# Mutating a nanobody against a bacterial HNH endonuclease

The target is a bacterial HNH endonuclease, or possibly one domain of it, from a family of nucleic-acid-cleaving enzymes.

Target sequence: MDSIIENEINKDPSLTNTEREQLIKSRVGQGKFRESLIKYWKKCSITGCGKVDTLRASHIKPWKDSNHNERLDVFNGLLLTPNLDVLFDKGLISFDKFGGIIVSKDLTKVDLNALGISKSIKIDLAPEHEKYMSWHRENIYCSG

The binder is a 112-residue nanobody, numbered sequentially rather than by an antibody scheme.

Starting design: EVQLVESGGGLVQAGGSLRLSCVASGIDIEDRRMAWYRQPPGNERDWVATIFEDDTFYADSVKGRFTVSRDNAKNTLYLQMNSLEPEDTATYYCWDLRSHIWGQGTLVTVSS

The target's site includes a helix bearing Lys39, Tyr40 and Trp41, the adjoining Lys42 and Lys43, the loop residues Phe75 and Phe98, and the stretch from Asp124 to Glu128. All structures and binding outcomes here come from calculation, not experiment. Each step mutates the running best, initially the starting design, and is compared with it.

## Step 1: R33N

Binder Arg33, in CDR1, hydrogen-bonds to the backbone of target Tyr40, rests against Tyr40 and Trp41, and forms a salt bridge with Asp124. With R33N, predicted binding is greatly reduced, and no reliable complex emerges. Asparagine is polar but probably too short to replace arginine here.

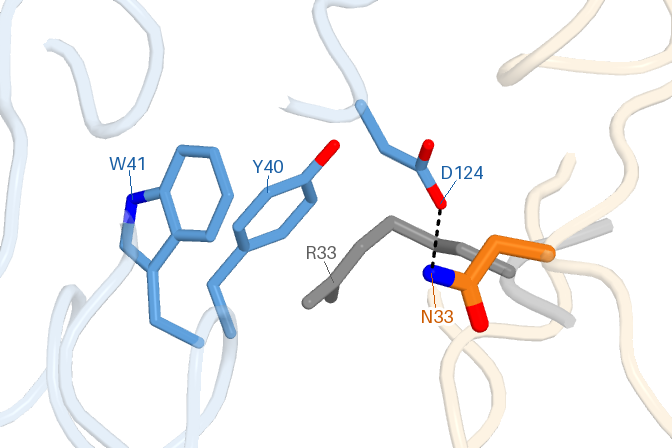
R33N near target Tyr40, Trp41 and Asp124, with the old side chain gray, the new orange and target residues blue. Dashes in these pictures mark polar contacts in a single prediction; the text counts only contacts that most of the models share.

## Step 2: R33Y and H100M

R33Y is paired with H100M in CDR3, where histidine touches target Phe98 and hydrogen-bonds to its backbone. The variant is expected to be a far weaker binder and has no dependable pose. Both hydrogen bonds are at risk, but the two effects cannot be separated.

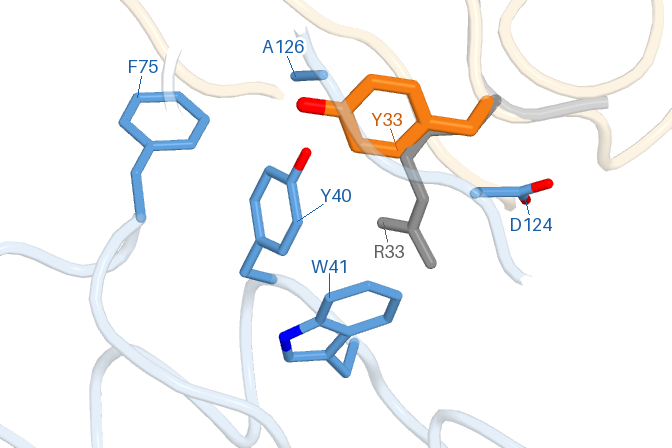
R33Y, overlaid on the earlier pose, near target Tyr40, Trp41 and Asp124.

## Step 3: R98N and H100L

Binder Arg98, in CDR3, lies against target Lys122 and Asp124, making a backbone hydrogen bond to the first and a salt bridge to the second. R98N comes with H100L, which replaces the histidine beside target Phe98. The pair is predicted to diminish binding sharply, leaving the pose uncertain. Leucine cannot hydrogen-bond through its side chain, though either mutation could be responsible.

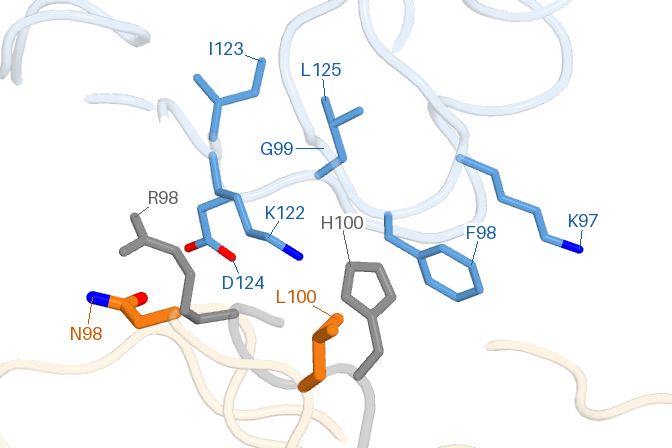
R98N and H100L near target Phe98, Lys122 and Asp124.

## Step 4: R98F

R98F alone exchanges the partner of target Asp124 for an aromatic ring. Predicted binding is essentially unchanged, so the starting design stays. Phenylalanine keeps the backbone hydrogen bond and both packing contacts, suggesting that the charge is dispensable.

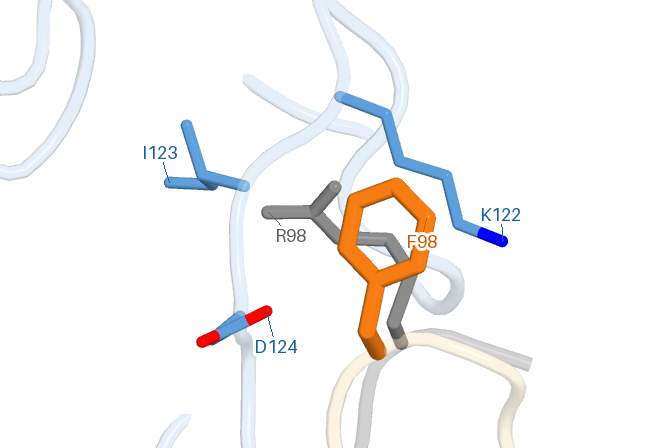
R98F near target Lys122 and Asp124.

## Step 5: R98L

R98L puts a branched hydrocarbon in place of the same arginine. The variant is about level by the score and is not adopted. Leucine loses target Asp124 but keeps its contacts with Lys122, including the backbone bond, which needs no particular side chain.

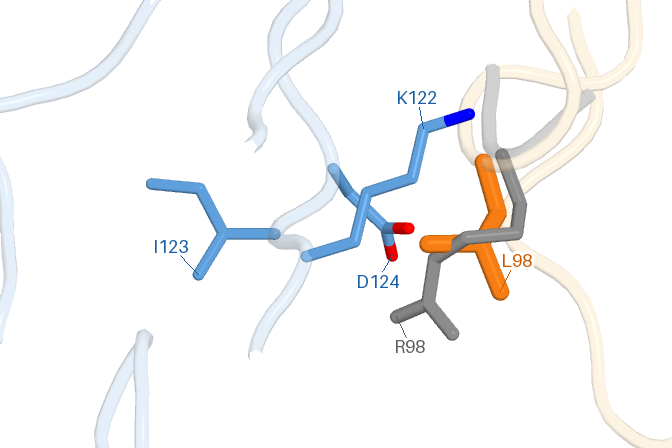
R98L near target Lys122 and Asp124.

## Step 6: R33M and R98N

R33M and R98N replace both arginines that pair with target Asp124. The combination is expected to reduce affinity severely, and the nanobody cannot be placed reliably. Methionine cannot reproduce the hydrogen bond of binder Arg33, a plausible cause, although R98N may contribute.

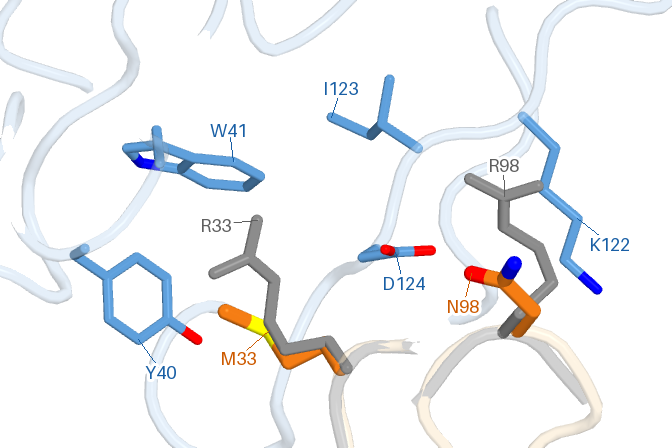
R33M and R98N, overlaid on the earlier pose, near target Tyr40, Trp41 and Asp124.

## Step 7: T56S and H100R

T56S trims a CDR2 threonine that only grazes target Lys39, while H100R replaces the histidine bonded to target Phe98. Predicted binding is greatly improved, and this becomes the running best. Binder Ser56 makes no steady contact, whereas Arg100 lies against target Phe98 and hydrogen-bonds to the Leu125 backbone. Arginine's reach may explain the gain, but neither mutation is tested alone. Binder Arg33 meanwhile loses its salt bridge and its contact with target Trp41.

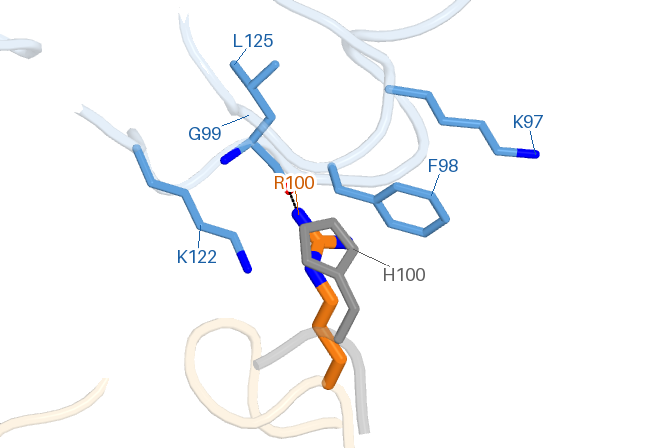
H100R near target Phe98 and Leu125.

## Step 8: L97Y

Binder Leu97, in CDR3, now sits against target Asp124, Leu125 and Ala126. L97Y is far inferior by the score. Tyrosine keeps those contacts and adds a hydrogen bond to target Tyr40, so the contacts do not explain the loss; the ring may be too bulky.

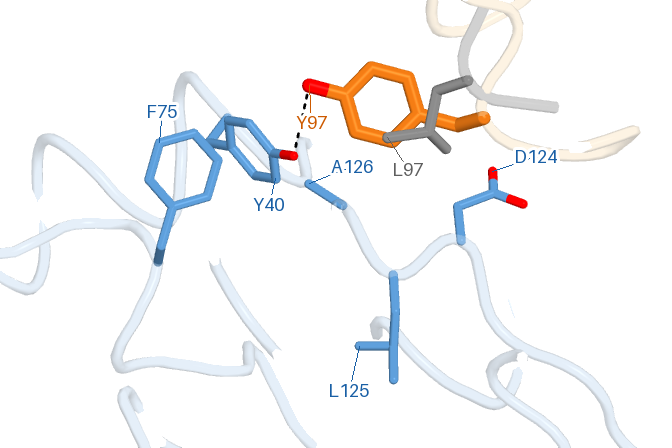
L97Y near target Tyr40, Asp124, Leu125 and Ala126.

## Step 9: R33W

R33W replaces an arginine that still touches target Tyr40 and bonds to its backbone. Predicted binding falls steeply, with no trustworthy pose. A rigid indole probably cannot bring its hydrogen-bond donor to the same spot.

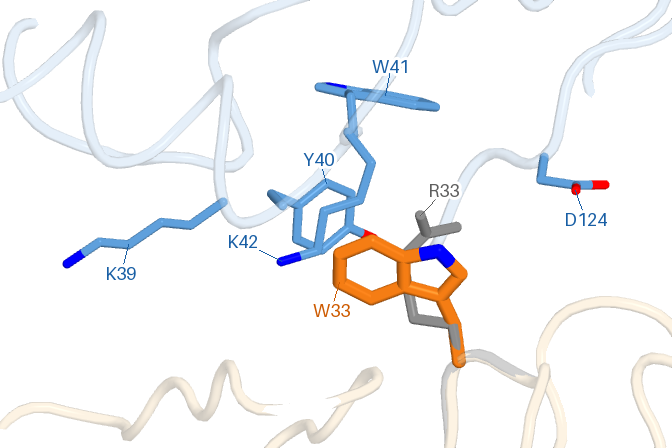
R33W, overlaid on the earlier pose, near target Tyr40, Trp41 and Asp124.

## Step 10: L97F and R100F

L97F replaces the leucine against target residues 124 to 126, and R100F the arginine spanning target Phe98 and Leu125. A much weaker binder is expected. The first ring retains leucine's contacts, and the second touches target Lys97 and Phe98 but loses the bond to Leu125. That loss, bulk at binder position 97, or both may be the cause.

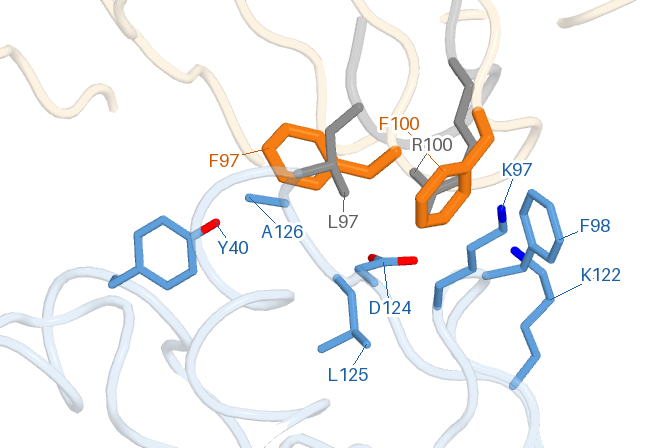
L97F and R100F near target Phe98, Asp124, Leu125 and Ala126.

## Step 11: F57D

Binder Phe57, in CDR2, covers target Lys39, Tyr40 and Val74. F57D is predicted to diminish binding drastically and yields no credible pose. Despite the nearby lysine, this patch seems to favor a nonpolar partner over a carboxylate, which is costly to strip of water.

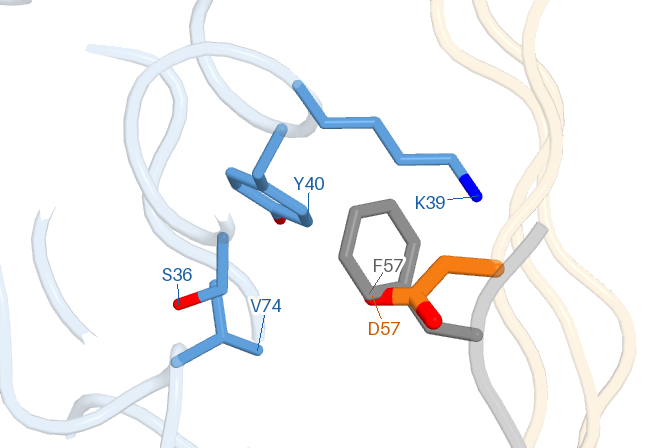
F57D near target Lys39, Tyr40 and Val74.

## Step 12: T50E and F52R

In CDR2, Thr50 brushes target Tyr40 and Phe75, and Phe52 leans on target Lys42. With T50E and F52R, predicted binding is much reduced and the placement is unresolved. Glutamate beside aromatic rings and arginine beside a lysine are both plausible liabilities.

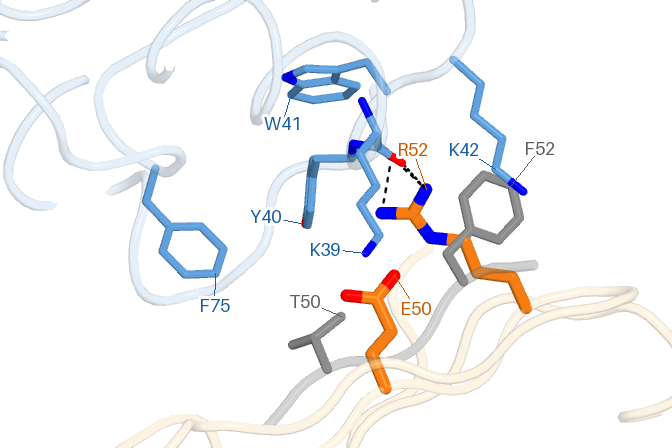
T50E and F52R near target Tyr40, Lys42 and Phe75.

## Step 13: R33M and F52M

R33M and F52M put methionines in place of the side chains meeting target Tyr40 and Lys42, respectively. The design is far inferior by the score and lacks a convincing pose. Losing binder Arg33 could suffice, so little is learned about position 52.

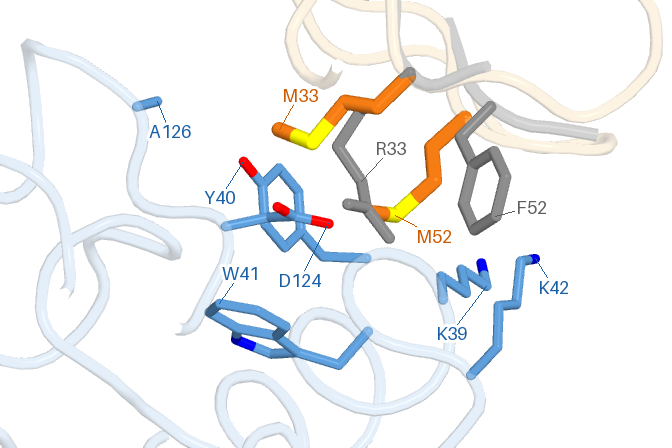
R33M and F52M, overlaid on the earlier pose, near target Tyr40 and Lys42.

## Step 14: F57V

F57V shrinks the side chain over target Lys39, Tyr40 and Val74. It is expected to enhance affinity and is carried forward. Valine gives up Val74 but keeps the other two. Binder Thr50 now meets target Tyr40, and binder Arg33 regains Trp41, adding a hydrogen bond to its backbone. Unlike aspartate, valine is nonpolar, and its small size may let the nanobody settle closer to the helix, although contacts with target Pro127 are lost.

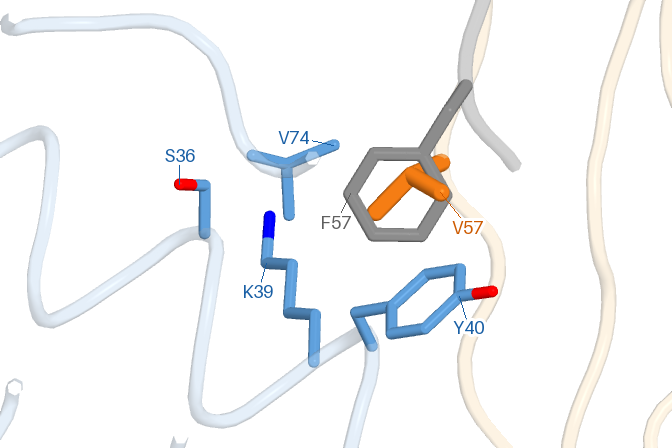
F57V near target Lys39, Tyr40 and Val74.

## Step 15: D28L and L97A

D28L alters a CDR1 residue with no steady target contact, and L97A shortens a leucine now touching only target Ala126. The pair is predicted to boost binding and becomes the running best. Binder Leu28 still has no steady partner, Ala97 touches target Asp124, and binder Trp95 gains target Ala126 and Pro127. Alanine may make room for the tryptophan, though D28L could also contribute.

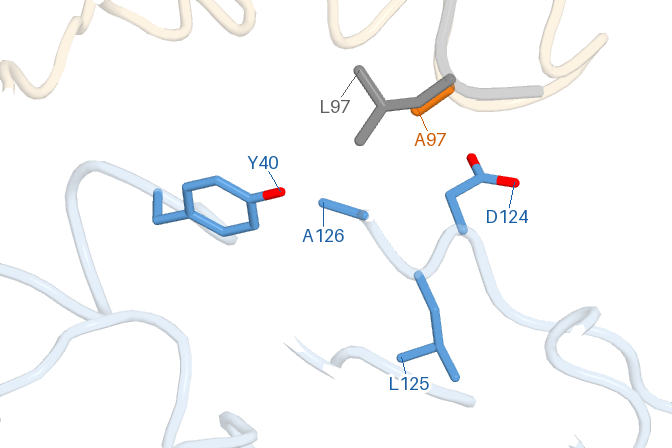
L97A near target Asp124, Leu125 and Ala126.

## Step 16: E30R and A97I

E30R reverses a CDR1 charge that has no steady partner, and A97I enlarges the alanine beside target Asp124. Predicted binding is reduced. Binder Arg30 remains without steady contact, and Ile97 adds target Leu125, but binder Arg100 leaves target Phe98. Crowding at position 97 would fit the earlier steps, but the charge reversal may also matter.

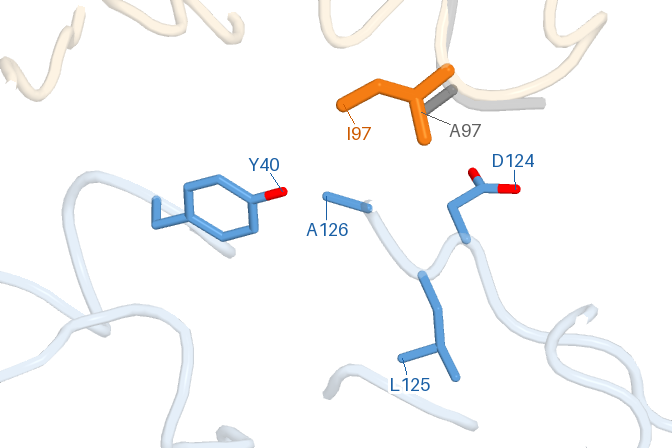
A97I near target Asp124 and Leu125.

## Step 17: R33F

Binder Arg33 now rests on target Tyr40 and Trp41 and hydrogen-bonds to both backbones. With R33F, the nanobody is expected to be a much weaker binder. It adopts a different pose, with the ring against target Ser36 and Lys39, probably because phenylalanine cannot supply those anchoring bonds.

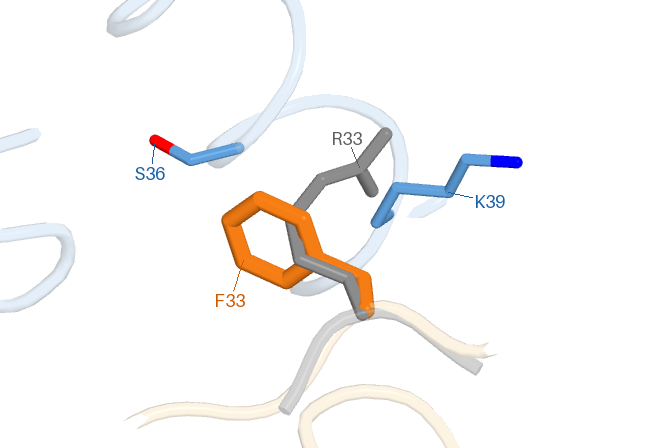
R33F, with the old binder overlaid on the new pose, near target Ser36 and Lys39.

## What the target favors

The best design is that of step 15, carrying D28L, T56S, F57V, L97A and H100R. Its interface is modelled with confidence, and its predicted binding is greatly improved over the start.

Final design: EVQLVESGGGLVQAGGSLRLSCVASGILIEDRRMAWYRQPPGNERDWVATIFEDDSVYADSVKGRFTVSRDNAKNTLYLQMNSLEPEDTATYYCWDARSRIWGQGTLVTVSS

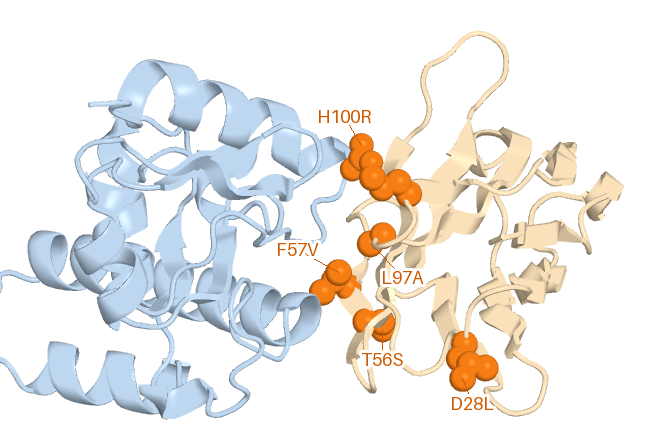
The whole final complex, with the target pale blue, the binder pale orange and side chains that differ from the start as orange spheres.

Above all, the predictions favor arginine at binder position 33, reaching the backbone of target Tyr40 and Trp41. Its salt bridge appears dispensable, yet every variant that replaces this arginine scores far worse. They also favor a small nonpolar residue at 57 and, on evidence from paired mutations, alanine at 97 and arginine at 100, beside target Phe98. Binder position 98 tolerates arginine, phenylalanine or leucine.

Around these, binder Phe52 and the acidic residues 53 to 55 engage target Lys42 and Lys43, while binder Tyr37, Trp47 and Trp95 cover target Phe75 and residues 126 to 128; none of them is mutated alone. The predictions argue against a carboxylate at binder position 57, an aromatic ring at 97, and introducing charges at 50 and 52 together.